Mutational analysis of a nanobody against a bacterial hydrolase-domain protein

The target was the BAAT/acyl-CoA thioester hydrolase C-terminal domain-containing protein of Sphingobacterium haloxyli.

Target sequence: MEKMFKLVKDPVFIVGCRADRVTPVARYARHYHALIEHSEYFEFDGEVGHYVMLPEASDEVKKETPEVFVDDPSVDRKSVHQKVIDLAIDFFAEHINKV

Starting nanobody, numbered sequentially along the chain: QVQLVESGGGLVQAGGSLRLSCAASGNLENIIMMGWYRQTPGSQRELVATIARPFGDFAGNTNYVDSVKGRFTISGDNAKNTVYLQMSSLKPEDTAVYYCNLVKLDFDHFIFIFYWGQGTQVTVSS

Predicted complex (target, then binder):
């Protein structure tokens, strides 16, 4: 018996980042969205990369590991985090008794 | 994975105060938000308050349903992995089971993962 029916019925929200070079959306986020028919999906466009979802770092940590903690100048990490929070709130409002 | 334990509920007269606590334990990496929801029998759970954990600290935005603004305050203690709901000027319509909620982002798959506590009863008498 396949477990896919249970997975298809559960509420799932997937977030992708178009500029993610570590887990490219074509092989990961978009692929999972295609496999999970009832999933909801939001994709950041522009230069939002893989590491944007990590916490804001101090200036010292940014200096030490810029490839992880320094975003493209067009990206505001705090704004991306706020968008993710807003998406989670909206998703919960739609599915609160199904989780 | 993650366990959420609420406490602080009880019976209180209208106009009174209570402080709810929610202690989180387990794998607490990549938390993006915690919050409080409430539910009366026969109804959907409704949002009460959320506090953003901007991927590491409780320094993010708070949000409240209009009916509790000015009366309830959500706050967090990162060292204890605990969020609080300070409830004042309580009204009979605040009577409900209050649930703690925690939202993680699965960093490898970018999927929201949701956890709920068992709930704590708040009863506000006239």
């Amino acid at each position: 018996m396949e477990k896919m029916f249970k997975l298809v019925k559960d509420p799932v929200f997937i977030v992708g980042c178009r500029a993610d070079r570590v887990t490219p959306v074509a092989r990961y986020a978009r692929h999972y969205h295609a496999l999970i028919e009832h999933s909801e999906y939001f994709e950041f466009d522009g230069e939002v990369g893989h590491y944007v979802m990590l916490p804001e770092a101090s200036d010292e940590v940014k200096k030490e590991t810029p490839e992880v903690f320094v975003d493209d100048p067009s990206v505001d990490r705090k704004s991306v985090h706020q968008k993710v929070i807003d998406l989670a709130i909206d998703f919960f409002a739609e599915h609160i008794n199904k989780v | 994975q993650v366990q959420l334990v609420e406490s602080g509920g009880g019976l209180v007269q209208a106009g009174g105060s209570l402080r709810l606590s929610c202690a989180a334990s387990g794998n607490l990496e990549n938390i993006i938000m915690m919050g409080w929801y409430r539910q009366t029998p026969g109804s959907q759970r409704e949002l009460v308050a959320t506090i953003a954990r901007p991927f590491g600290d409780f320094a993010g935005n708070t949000n409240y349903v209009d009916s509790v603004k000015g009366r309830f305050t959500i706050s967090g203690d990162n060292a204890k992995n605990t969020v609080y709901l300070q409830m004042s000027s309580l009204k009979p319509e605040d009577t409900a089971v209050y649930y703690c909620n925690l939202v993680k982002l699965d960093f490898d798959h970018f999927i929201f993962i949701f956890y709920w506590g068992q709930g704590t009863q708040v009863t506000v008498s006239s």

All structures and changes in binding reported here were predicted, not measured.

Under p.Leu105Trp, in CDR3, predicted affinity for the target held steady. Leucine had rested against target Met53, and tryptophan reached target Val15 as well. The extra hydrophobic contact brought no clear benefit, so the starting design remained the reference, the best design so far.

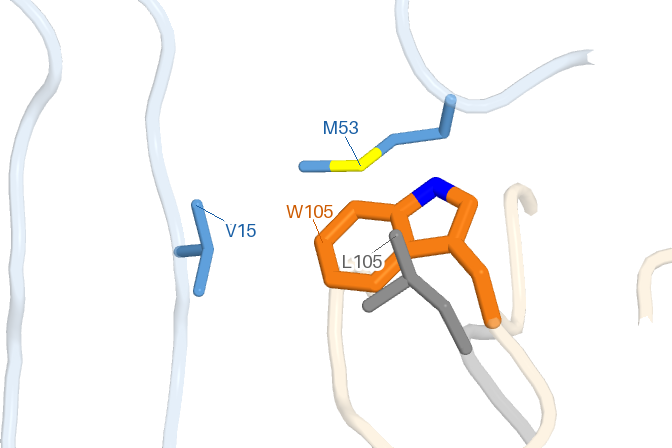
The p.Leu105Trp site with target Val15 and Met53, showing the old side chain in gray, the new in orange and target residues in blue. Each close-up shows one of several predicted models, with close polar atoms joined by dashes; a bond that most other predictions lack is treated as absent in the text.

With p.Phe114Leu, also in CDR3, modelled binding was essentially unchanged. Phenylalanine had lain against Phe91 and Phe92 on a target helix, whereas leucine touched only Phe92. An aromatic ring seemed dispensable here, but the mutation offered no advantage and was dropped.

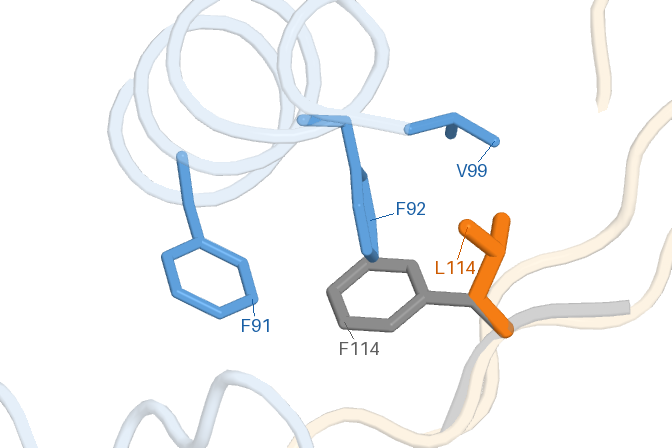
The p.Phe114Leu site with target Phe91, Phe92 and Val99.

Once p.His109Tyr was introduced into CDR3, the predicted interaction strengthened. Histidine had contacted target Tyr32; tyrosine kept that partner and added target Met1. Its larger, less polar ring probably suited these aromatic and aliphatic neighbors better. This mutant became the reference.

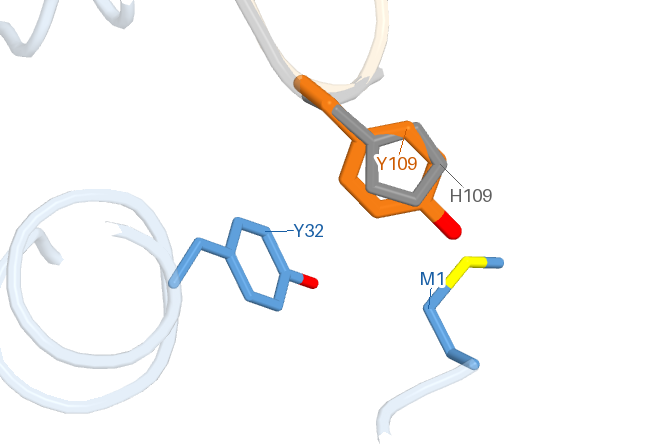
The p.His109Tyr site with target Met1 and Tyr32.

For p.Phe112Trp, in CDR3, the predicted outcome was a large loss of affinity. Phenylalanine had paired its backbone with that of Phe13 in a target strand, its ring lying among target Phe13, Val15, Val84, Leu87 and Ala88. The mutant could not be placed reliably on the target and was discarded. The indole was probably too bulky for this space between strand and helix.

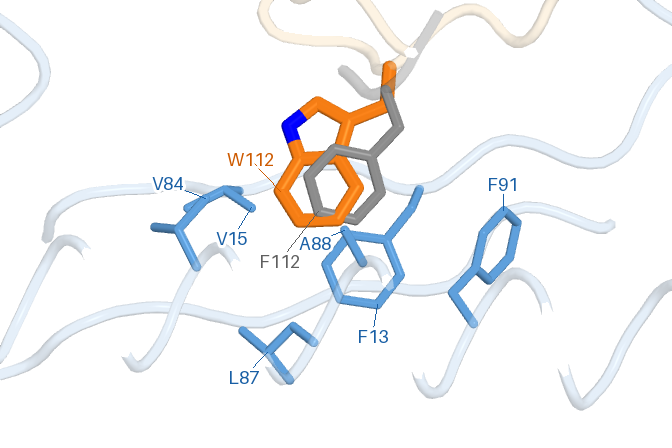
The p.Phe112Trp site with target Phe13, Val15, Val84, Leu87, Ala88 and Phe91.

The CDR2 variant p.Pro54Leu was predicted to bind about as well as the reference. Proline had only grazed target Ile85, while leucine lay against both Ile85 and His81. The loss of a contact between binder Asn101 and target Phe92 may have offset this gain. Proline was retained.

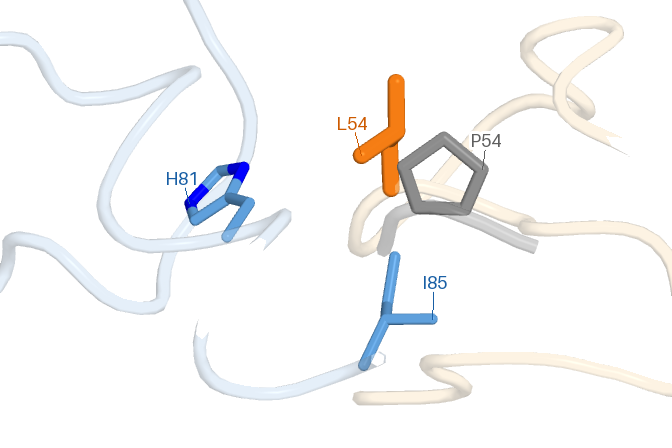
The p.Pro54Leu site with target His81 and Ile85.

Under p.Phe55Glu, in CDR2, computed affinity went down. Phenylalanine had covered target Met53, His81 and Val84. Glutamate instead lay against target Lys78 and Glu56, forming a hydrogen bond to the latter's backbone. These polar contacts apparently did not repay the lost hydrophobic burial, and the mutant was rejected.

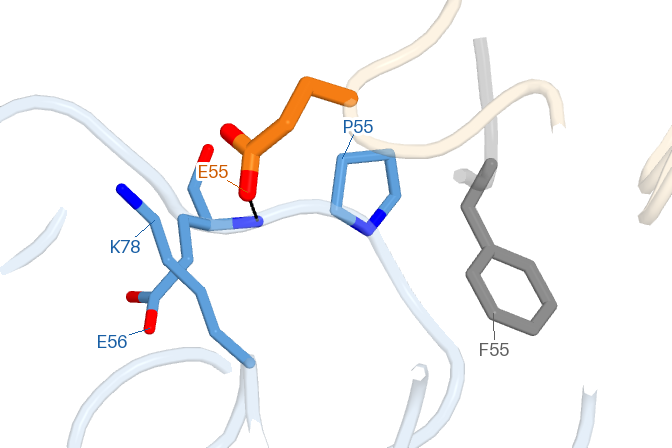
The p.Phe55Glu site with target Pro55, Glu56 and Lys78, with the old binder superimposed on the new pose.

With p.Arg53His in CDR2 and p.Phe112Leu in CDR3 together, predicted binding improved greatly. Arginine had lacked a stable partner, whereas histidine nestled against target Pro55 and His81 and formed hydrogen bonds to His81 and the backbone of target Met53. Leu112 preserved the backbone pairing with target Phe13 and still touched target Phe13, Val15 and Ala88, though no longer Val84 or Leu87. Neither mutation was tested alone, so the credit could not be divided. Both entered the reference.

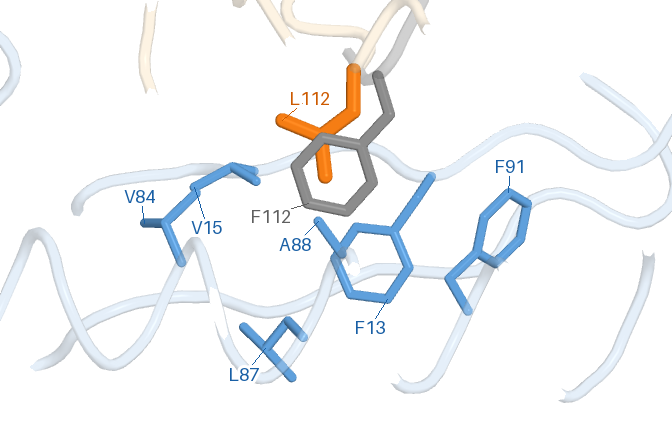
The p.Phe112Leu site with target Phe13, Val15, Val84, Leu87, Ala88 and Phe91.

Once p.His53Leu was introduced, the modelled interaction weakened. Leucine still touched target Pro55 and His81 but could form neither hydrogen bond. A purely hydrophobic side chain may have been a poor neighbor for the polar groups there. Histidine stayed.

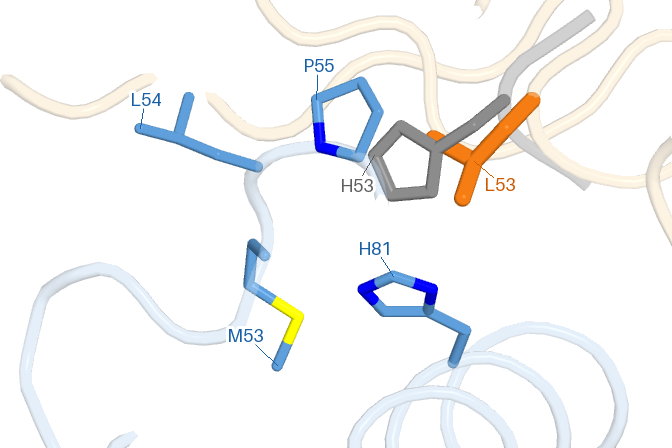
The p.His53Leu site with target Met53, Leu54, Pro55 and His81.

For p.Met33Gln in CDR1 combined with the reversion p.Tyr109His, the prediction was a large loss of affinity. Glutamine, like methionine, touched target Ile85, but set a polar amide against that hydrophobic residue. Position 109 exchanged target Met4 and Tyr32 for Met1 and Phe5. Histidine had already fared worse than tyrosine there, although each mutation's share of this loss was unknown. Neither was kept.

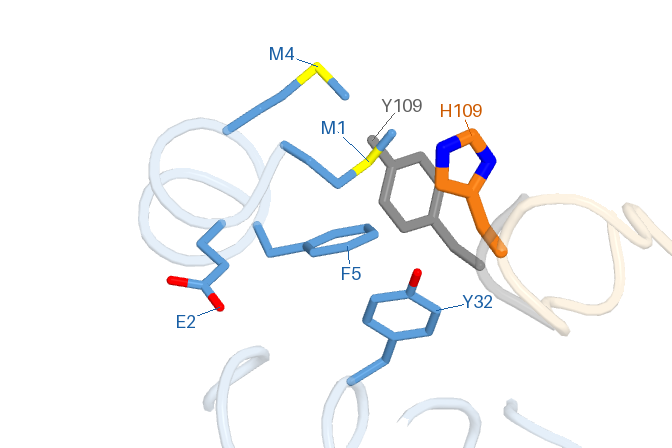
The p.Tyr109His site with target Met1, Glu2, Met4, Phe5 and Tyr32.

The CDR3 variant p.Phe107Tyr was predicted to bind better. Phenylalanine had leaned on target Met53, whereas tyrosine lay against His50 in the same target loop and formed a hydrogen bond to its backbone. The added hydroxyl probably let the ring engage the loop's polar main chain. This mutant became the reference.

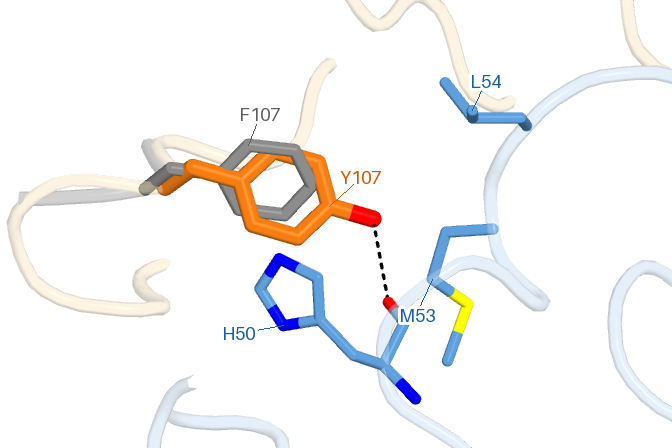
The p.Phe107Tyr site with target His50, Met53 and Leu54.

Under p.Val103Phe, in CDR3, predicted affinity fell. Valine had just brushed target Ala88, while phenylalanine pressed against Val84, Ile85 and Ala88 of that helix. The added contacts did not explain the decline, though the ring may have crowded the interface. Valine was retained.

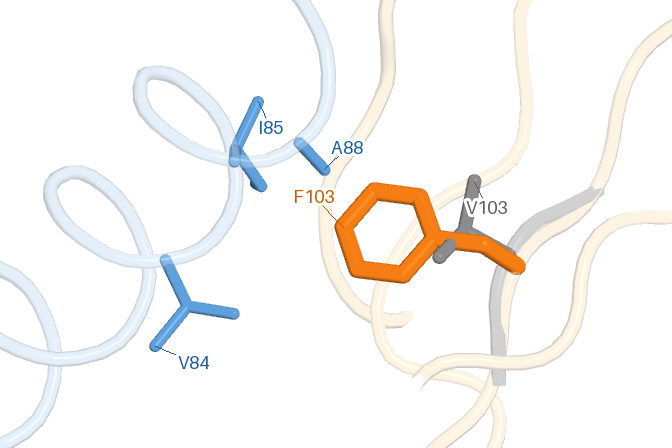
The p.Val103Phe site with target Val84, Ile85 and Ala88.

With p.Phe58Arg, in CDR2, computed binding held steady. Phenylalanine had rested on target Ala57 and Ser58; arginine only skimmed these and target Glu56, without forming a salt bridge. Binder Tyr107 also lost its hydrogen bond to target His50, suggesting that neither this bond nor the ring at 58 was decisive alone. The reference was unchanged.

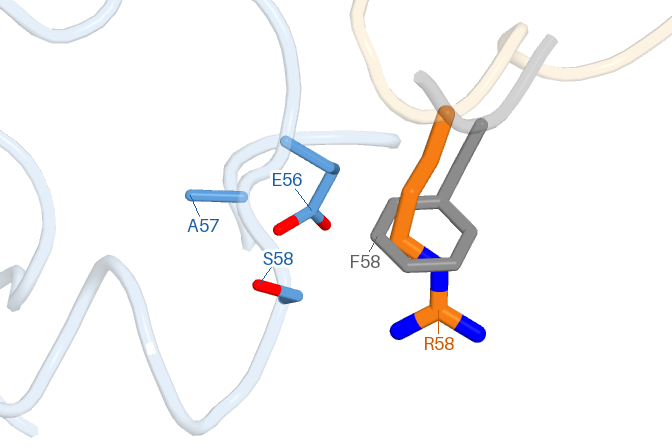
The p.Phe58Arg site with target Glu56, Ala57 and Ser58.

Once p.Leu105Tyr was introduced, the predicted interaction grew stronger. Tyrosine kept leucine's contact with target Met53, reached target Val15 and formed a hydrogen bond to its backbone. Nearby, binder Tyr107 gained a hydrogen bond to the backbone of target Met53. Tryptophan had touched the same two residues without benefit in an earlier background, so the hydroxyl probably mattered more than size. The mutation joined the reference.

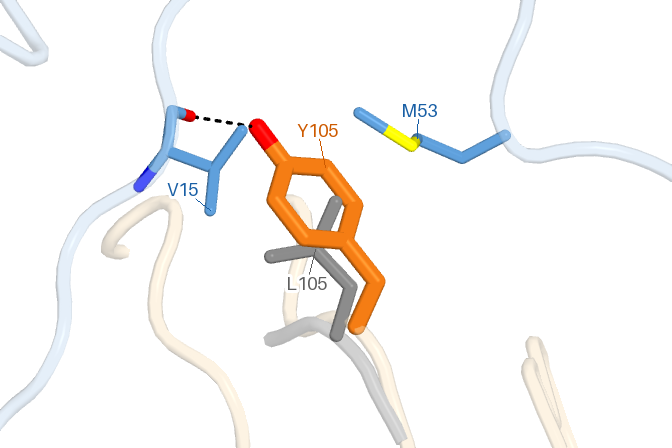
The p.Leu105Tyr site with target Val15 and Met53.

For p.His53Ser, the prediction was no appreciable change in affinity. Serine gave up both of histidine's hydrogen bonds and scarcely reached target Pro55 and His81, while binder Ile32 gained a contact with target Ile85. Those bonds were apparently dispensable, so their loss alone was unlikely to explain the leucine result. Histidine was kept.

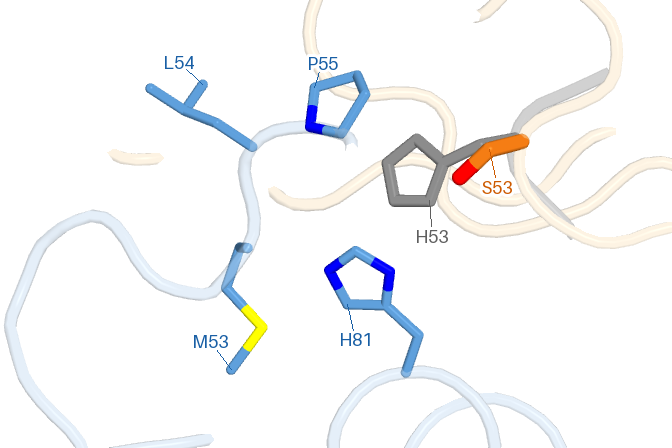
The p.His53Ser site with target Met53, Leu54, Pro55 and His81.

The p.Val103Tyr variant was predicted to bind worse and was rejected. Tyrosine, like valine in this reference, contacted only target Ala88, and a new hydrogen bond from binder Gln44 to the backbone of target Asn97 did not compensate. Together with the phenylalanine result, this suggested too little room for an aromatic ring.

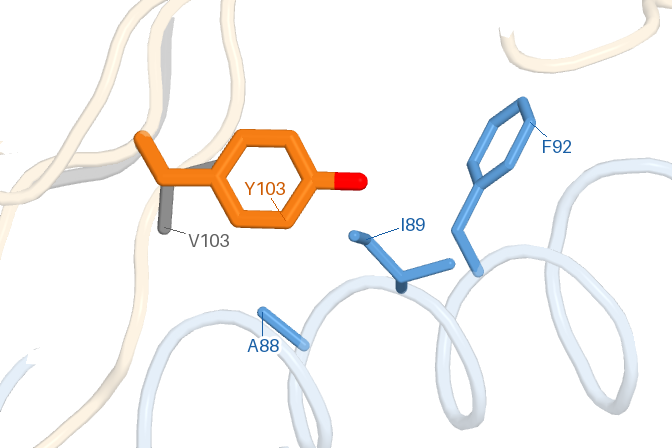
The p.Val103Tyr site with target Ala88, Ile89 and Phe92.

Under p.His53Asn, modelled affinity stayed about level, and the reference stood. Asparagine retained only the contact with target Pro55 and neither hydrogen bond, while binder Ile32 and Tyr107 picked up target Ile85 and Leu54, respectively. The position thus seemed to tolerate small polar residues better than leucine, although leucine had been tested in an earlier background.

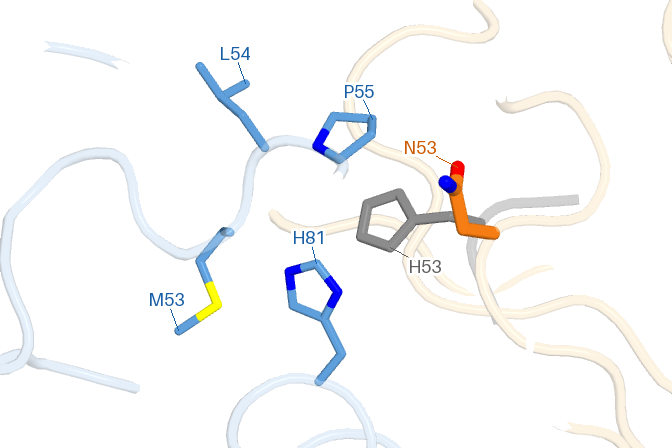
The p.His53Asn site with target Met53, Leu54, Pro55 and His81.

The best design overall carried p.Arg53His, p.Leu105Tyr, p.Phe107Tyr, p.His109Tyr and p.Phe112Leu. It was predicted to bind far better than the starting nanobody, with a confidently modelled interface.

Final sequence: QVQLVESGGGLVQAGGSLRLSCAASGNLENIIMMGWYRQTPGSQRELVATIAHPFGDFAGNTNYVDSVKGRFTISGDNAKNTVYLQMSSLKPEDTAVYYCNLVKYDYDYFILIFYWGQGTQVTVSS

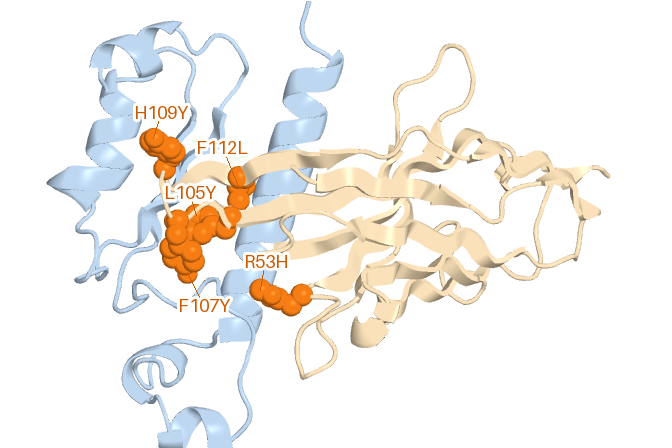
The final complex, with the target in pale blue, the binder in pale orange and side chains differing from the start as orange spheres.

In sum, the predictions favored a binder whose CDR3 paired with the target's strand, through backbone hydrogen bonds from binder Phe110 to target Val15 and from binder Leu112 to target Phe13. Around this pairing they favored tyrosines: at 105 to bond with the backbone of target Val15, at 107 to engage the backbone of target His50 and Met53, and at 109 to cover target Phe5 and Tyr32. Hydrophobic binder residues, including Met33, Val103, Leu112, Phe114 and Trp116, lined the target helix from Val84 to Phe92. Binder position 53 suited an uncharged polar residue, with histidine, serine and asparagine about equal, while positions 54, 58 and 114 each tolerated the substitution tried.

The predictions disfavored tryptophan at binder position 112, aromatic rings at 103, leucine at 53, glutamate at 55, and glutamine at 33 combined with histidine at 109. Added bulk alone brought no clear computed gain; the target appeared to reward side chains that fitted the available space and matched its local polarity.